Client: The target is a peptidase inhibitor family I36 protein from Actinomycetes: MTLASQGAAQASFAQCDSTRVCGWGNNDYNWLIIERNSGLPLANHQGDANNELDSWANRSTQNARGYAEWNYGGDCMTFTRGDSDGHVAPWNSDEVSSTSTAAGC

The starting minibinder is: QQVVDFSNESRSAEPSREIDGGEAVVVRPLTTLVRLNETVTVEIEFASGDVRTYPATLVNIDPSKGKVRFRVDVGNDAVVVEVRLQ

Predicted starting complex, target first:
Amino acid sequence: MTLASQGAAQASFAQCDSTRVCGWGNNDYNWLIIERNSGLPLANHQGDANNELDSWANRSTQNARGYAEWNYGGDCMTFTRGDSDGHVAPWNSDEVSSTSTAAGC
Amino acid sequence: QQVVDFSNESRSAEPSREIDGGEAVVVRPLTTLVRLNETVTVEIEFASGDVRTYPATLVNIDPSKGKVRFRVDVGNDAVVVEVRLQ
């Protein structure tokens, strides 16, 4: 395997399309794990996108939401339209397993 | 500019969710050299044995663990797929 390098430039807020909702596996918008168009129904997340979210951004005009478990299960966190959070609080960190981009909680 | 060479690597996939209702198991860029943030066409093989192609953007490179991530554009949505290189 040949990989050129790594660094903060790999993962950034700009990788989130200006109309989409995004999640990253590290703080400060590093390690993109989720990117979804606005207005979509619930999807369950797998692999390291499951319970790995540490930062998020909602660059759309609609609220979105994440749930701690699949299928609307567990606590719900609203991703407020036009907002972002580079450091999800520890009690909510790694607690997103499913998302919808059609509405907030 | 960061670049990944896909010429000799096994490319097992771990998608963040299903793609077109299926589980992706292999991702093969049709371009041997792919730059960070470059959009290329990838071939995705599914657990069913189906093979389909998608536009995808290389968004993360982790050389210490031999992994990369593609953001795969799927109709009206996008799916992030982790790809382990051998």

Consultant: All structures and binding outcomes here are predictions from modelled complexes, not measurements.

Client: Label E82Q as a gain, a loss or neutral for predicted binding.

Consultant: A large loss. The binder's Glu82 sits on a strand near the target's Asp48, an apparently awkward pairing of negative charges. Glutamine removes that charge, yet the model can no longer place the binder reliably. The contacts don't explain why, and the starting design remains the incumbent.

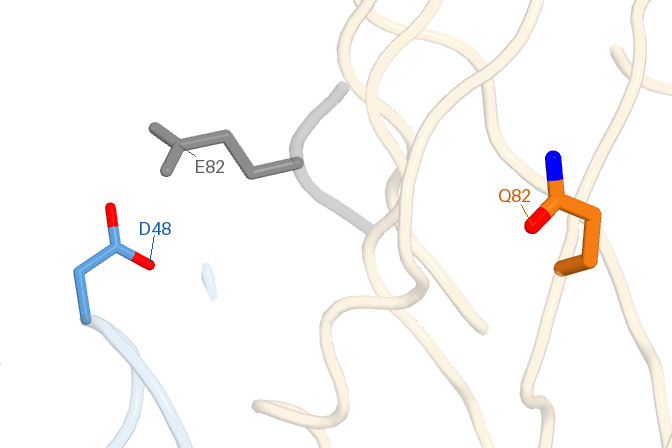
E82Q is overlaid on the earlier design's pose near Asp48, with the old side chain gray, the new one orange and target residues blue. Throughout, dashed lines are the polar contacts of just the one model drawn; the text goes by what most predictions agree on, which may be fewer bonds.

Client: Is predicted binding enhanced by A78V?

Consultant: Yes, enhanced. The binder's Ala78, on the same strand, rests against the target's Glu35. Valine keeps that contact and also reaches the target's Arg20, probably filling the space better. Elsewhere, the binder's Arg17 gains contact with the target's His45, while its Val59 stops packing on the target's Gln15 and its Asp73 loses a salt bridge to Arg20. A78V joins the incumbent.

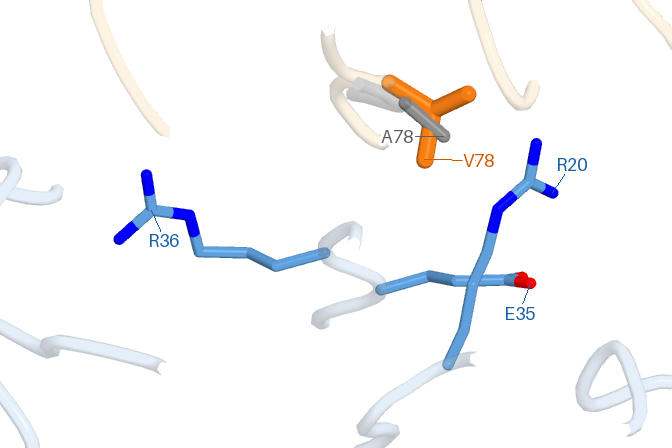
A78V is shown with the target's Arg20, Glu35 and Arg36.

Client: Could you help me understand how E82H affects recognition of the target?

Consultant: Predicted recognition looks essentially the same. Histidine replaces the like-charge pairing with a hydrogen bond to the target's Asp48, lies against its Trp31 and bonds to its Leu32 backbone. However, the binder's Arg69 loses its salt bridge to Asp48, among other small changes. Gains and losses may cancel, and the incumbent keeps Glu82.

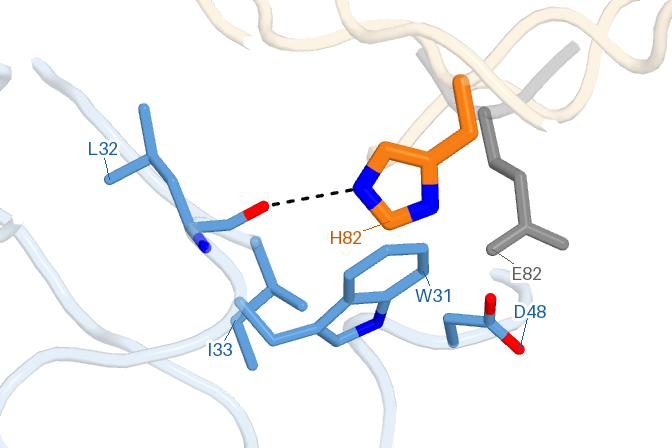
E82H is shown with the target's Trp31, Leu32, Ile33 and Asp48.

Client: Is D77L a gain, a loss or neutral?

Consultant: A large predicted loss, with no dependable binding arrangement. From a binder loop, Asp77 forms a salt bridge with the target's Arg36, hydrogen-bonds to its Asn37 backbone and packs against Arg36 and Leu40. A leucine side chain can supply neither polar interaction, which probably accounts for the result.

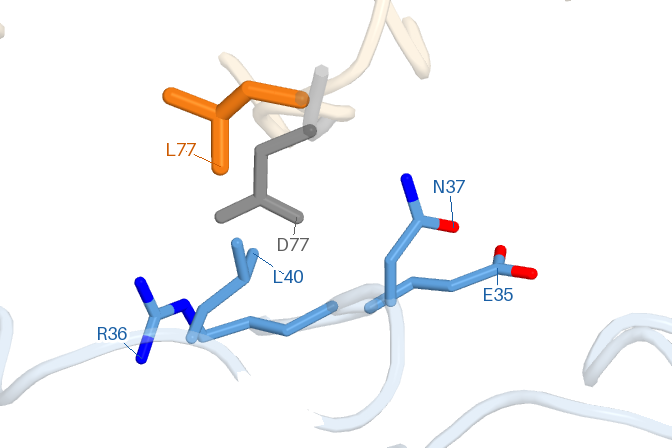
D77L is shown with the target's Glu35, Arg36, Asn37 and Leu40.

Client: Does R17A enhance binding?

Consultant: Yes, the prediction improves. The binder's Arg17, in a loop, lies against the target's Ala43 and His45, but brings a positive charge close to the target's Arg36. Alanine only grazes the target's Gln46, and the binder's Arg69 loses a hydrogen bond to the target's Leu32 backbone. Relief from repulsion seems to outweigh the lost contacts. The incumbent now carries R17A/A78V.

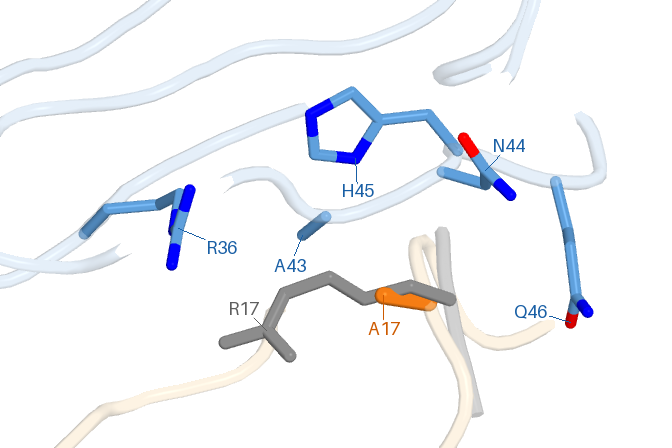
R17A is shown with the target's Arg36, Ala43, Asn44, His45 and Gln46.

Client: What does K67E do to recognition?

Consultant: Predicted recognition suffers badly, and the binder's placement becomes uncertain. Its Lys67, on a strand, has only marginal contact with the target's Asp48. Charges act over a distance, though, so reversing this one plausibly turns attraction into repulsion. Lys67 stays.

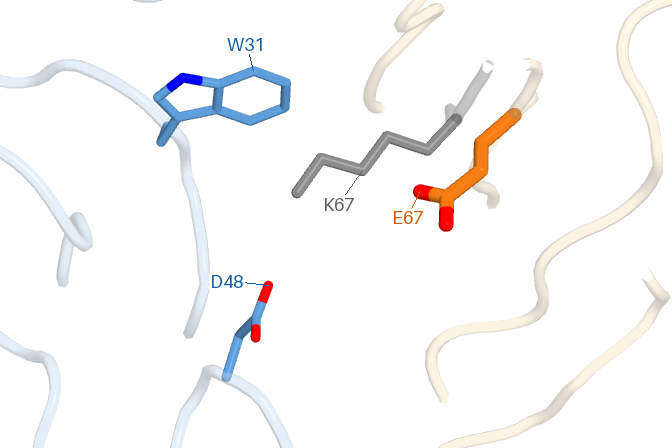
K67E is overlaid on the earlier design's pose beside the target's Trp31 and Asp48.

Client: How would you label R71Q: gain, loss or neutral?

Consultant: A predicted loss. The binder's Arg71, on the same strand as Lys67, packs against the target's Glu35 and forms a salt bridge with it, despite lying near the target's Arg20. Glutamine instead hydrogen-bonds to Glu35 and the target's Gln15 backbone, and touches its Leu32. These contacts look reasonable and don't clearly explain the decline. The incumbent is unchanged.

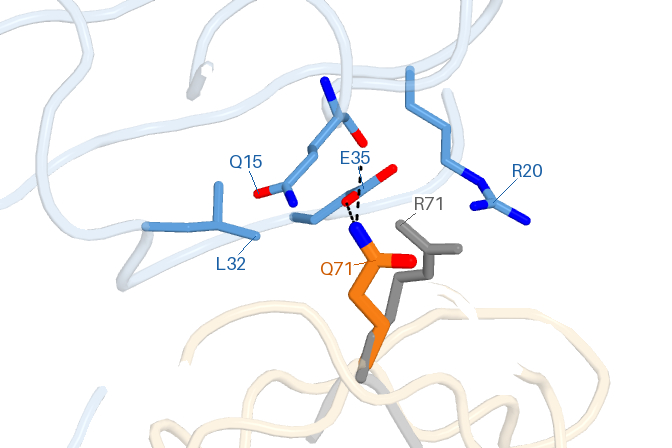
R71Q is shown with the target's Gln15, Arg20, Leu32 and Glu35.

Client: Is binding enhanced by D77Q?

Consultant: No, predicted binding is diminished. The binder shifts, and Gln77 merely brushes the target's Asn37 and Leu40, without aspartate's salt bridge to Arg36 or its backbone hydrogen bond. Glutamine fares less badly than leucine, but polarity alone appears insufficient. This spot seems to call for a short, negative side chain.

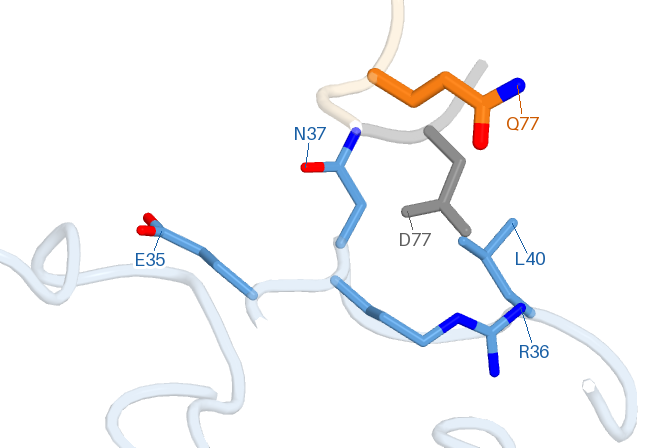
D77Q is shown with the target's Glu35, Arg36, Asn37 and Leu40.

Client: I wonder how N60L affects recognition.

Consultant: It suffers greatly in the prediction, which yields no trustworthy complex. The binder's Asn60 sits on a strand against the target's Trp31, and in the starting design also hydrogen-bonds to the target's Leu32 backbone. Leucine might seem a natural partner for tryptophan, but the site may need the flat, polar amide. Asn60 stays.

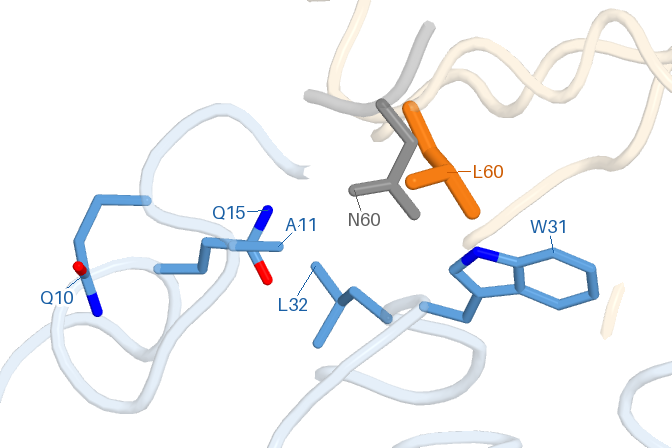
N60L is shown with the target's Gln10, Ala11, Gln15, Trp31 and Leu32.

Client: Gain, loss or neutral for E82S?

Consultant: A large predicted loss, with no reliable placement of the binder. In the incumbent, Glu82 packs against the target's Asp48 despite their matching charges. Serine may be too short to keep that contact, but size can't be the whole story, since glutamine also fares badly while histidine is tolerated.

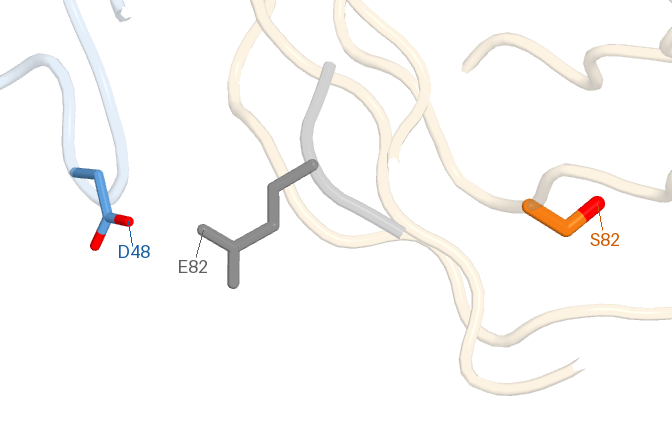
E82S is overlaid on the earlier design's pose beside the target's Asp48.

Client: Does R71T enhance binding?

Consultant: No, predicted binding is essentially unaltered. Threonine still packs on the target's Glu35, giving up both the salt bridge and the like-charge encounter with the target's Arg20. The binder's Leu85 also picks up contact with the target's Met1. The salt bridge therefore looks dispensable, so its loss alone can't explain the glutamine result. The incumbent keeps Arg71.

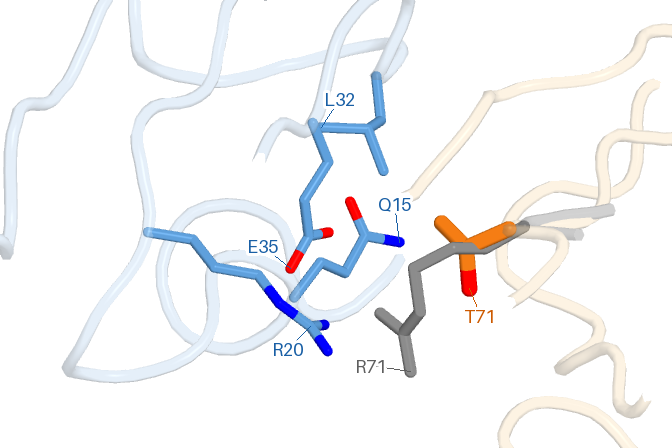
R71T is shown with the target's Gln15, Arg20, Leu32 and Glu35.

Client: How does E82Q affect recognition now that the incumbent carries R17A/A78V?

Consultant: Predicted recognition again suffers severely, and the model can't settle on a bound position. Glutamine is about the size of glutamate and should ease repulsion from the target's Asp48, so the contacts still offer no explanation. The two accepted mutations don't rescue it.

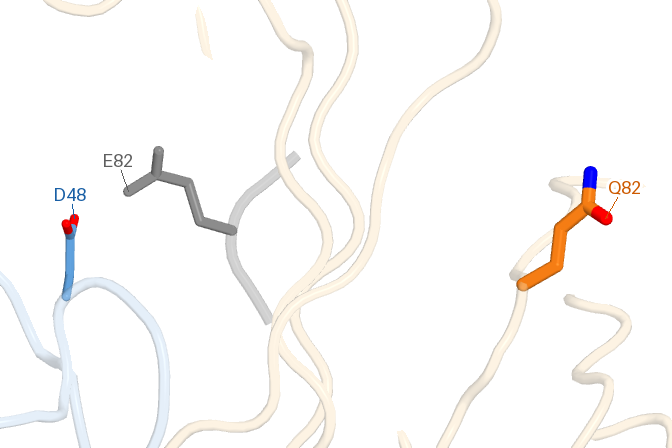
E82Q is overlaid on the earlier design's pose beside the target's Asp48.

Client: Label N76S for me: gain, loss or neutral?

Consultant: Neutral in the prediction. The binder's Asn76, in the loop beside Asp77, hydrogen-bonds through its backbone to the target's Asn37. Serine preserves that bond, presumably because it doesn't involve the binder's side chain. With nothing gained, the incumbent stands.

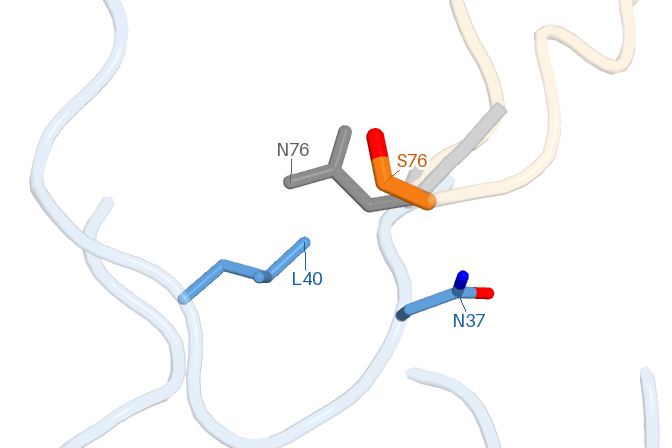
N76S is shown with the target's Asn37 and Leu40.

Client: Is binding enhanced by V80D?

Consultant: No, it is predicted to be sharply diminished, with no credible complex. The binder's Val80 projects from a strand onto the target's Leu32, Ile33 and Ile34. Aspartate would put a charge against that hydrophobic stretch, probably shedding water without finding a partner. It also suits strands less well than valine.

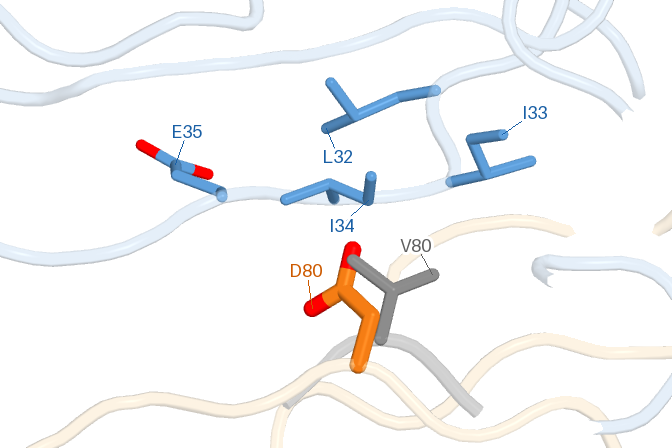
V80D is shown with the target's Leu32, Ile33, Ile34 and Glu35.

Client: Help me understand what V80Y does to recognition.

Consultant: Recognition suffers heavily in the model, which again can't place the binder with confidence. Tyrosine offers plenty of nonpolar surface, but is much bulkier than valine. The space against the target's Leu32, Ile33 and Ile34 is probably too tight for the ring, suggesting that size matters along with hydrophobicity.

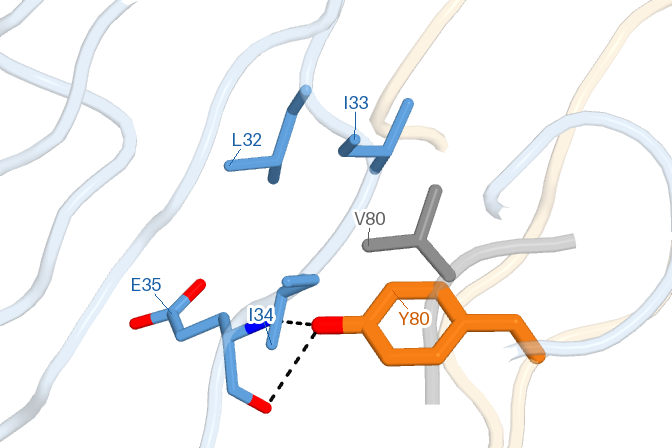
V80Y is shown with the target's Leu32, Ile33, Ile34 and Glu35.

Client: Is V80K a gain, a loss or neutral?

Consultant: A large predicted loss, leaving the binding arrangement unresolved. Lysine brings both length and charge to the target patch that valine covers. Since both charge signs and an aromatic ring all fare badly, a compact, nonpolar side chain seems to be the requirement. Val80 stays.

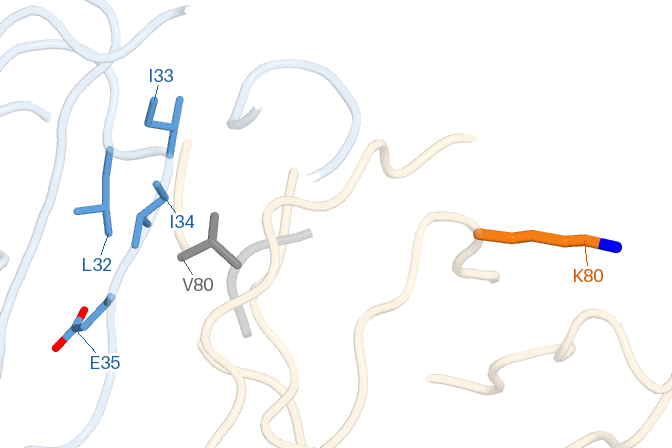
V80K is overlaid on the earlier design's pose beside the target's Leu32, Ile33, Ile34 and Glu35.

Client: Does N60D enhance binding?

Consultant: No, predicted binding is diminished. Aspartate hardly reaches the target's Trp31, which asparagine rests against. The binder shifts, its Asp62 loses contact with Trp31, and its Val80 slips off the target's Ile34. Aspartate has nearly the same shape as asparagine but, like leucine, has no side-chain hydrogen-bond donor. That points to the neutral amide as the useful feature, so Asn60 stays.

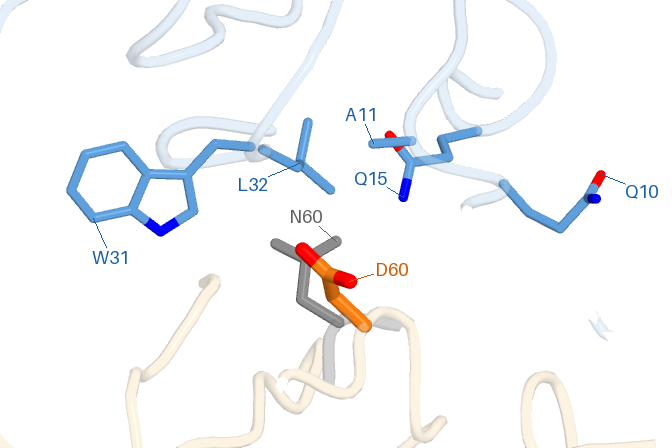
N60D is shown with the target's Gln10, Ala11, Gln15, Trp31 and Leu32.

Client: What is the effect of R69M on recognition?

Consultant: Predicted recognition improves greatly. The binder's Arg69 extends from a strand across the target's Trp31 and Ile33 and forms a salt bridge with its Asp48. Methionine keeps the packing and gives up the bridge. A flexible, nonpolar side chain probably suits these hydrophobic neighbours better, avoiding the cost of partly burying a charge. R69M joins the incumbent.

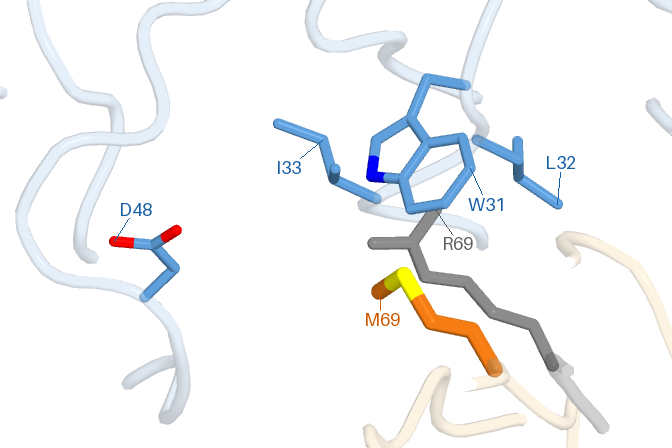
R69M is shown with the target's Trp31, Leu32, Ile33 and Asp48.

Client: And is R71Y a gain, a loss or neutral?

Consultant: A large predicted loss, with no convincing bound structure. In this incumbent, Arg71 hydrogen-bonds to the target's Gln15 backbone and pairs with its Glu35, still close to its Arg20. Threonine manages without the charge, so the likelier problem is a broad, rigid ring that can't fit where arginine bends into place. The incumbent holds.

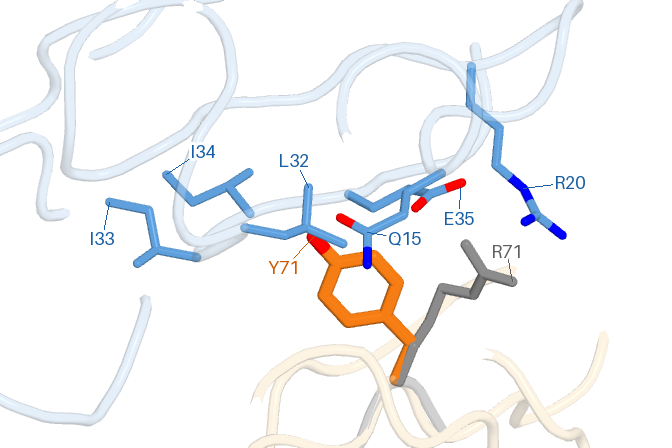
R71Y is overlaid on the earlier design's pose beside the target's Gln15, Arg20, Leu32, Ile33, Ile34 and Glu35.

Client: Which design comes out best overall?

Consultant: The one carrying R17A/R69M/A78V, which has a confidently modelled interface and is predicted to bind far better than the starting design. Its sequence is: QQVVDFSNESRSAEPSAEIDGGEAVVVRPLTTLVRLNETVTVEIEFASGDVRTYPATLVNIDPSKGKVMFRVDVGNDVVVVEVRLQ

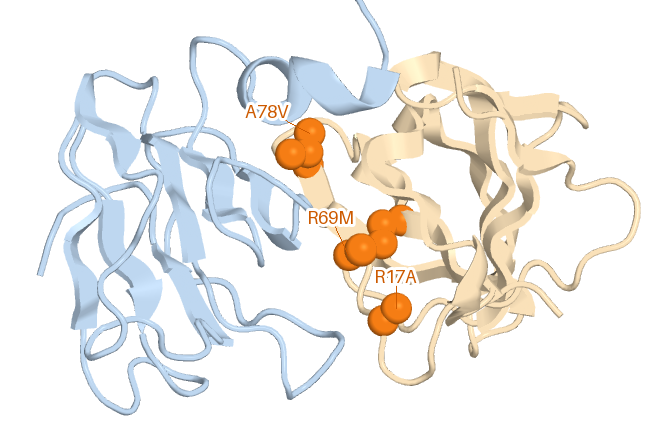
The final complex shows the target in pale blue and the binder in pale orange, with the R17A/R69M/A78V side chains as orange spheres.

Client: What does this target want from a binder?

Consultant: The predictions favor close, nonpolar packing along the target's stretch from Trp31 to Glu35. The binder's Met69 covers Trp31 and Ile33, its Val80 fits against Leu32, Ile33 and Ile34, and its Val78 meets Glu35 and Arg20. Charge or bulk at position 80 is best avoided.

Around that core, they favor specific polar side chains. The binder's Asn60 supplies a neutral amide that lies against the target's Trp31 and bonds to its Leu32 backbone, and neither leucine nor aspartate replaces it. The binder's Asp77 supplies a short acid for the target's Arg36, which leucine and glutamine can't match. Its Lys67 forms a salt bridge with the target's Asp48 in the final model, so an acid there is disfavored. Binder position 17 does better with alanine than with a positive charge near Arg36.

Binder position 76 contributes through its backbone and accepts asparagine or serine. Position 71 accepts arginine or threonine, but does worse with glutamine and far worse with tyrosine. At position 82, the predictions favor glutamate or histidine over glutamine or serine, so an apparent charge conflict isn't always worth removing.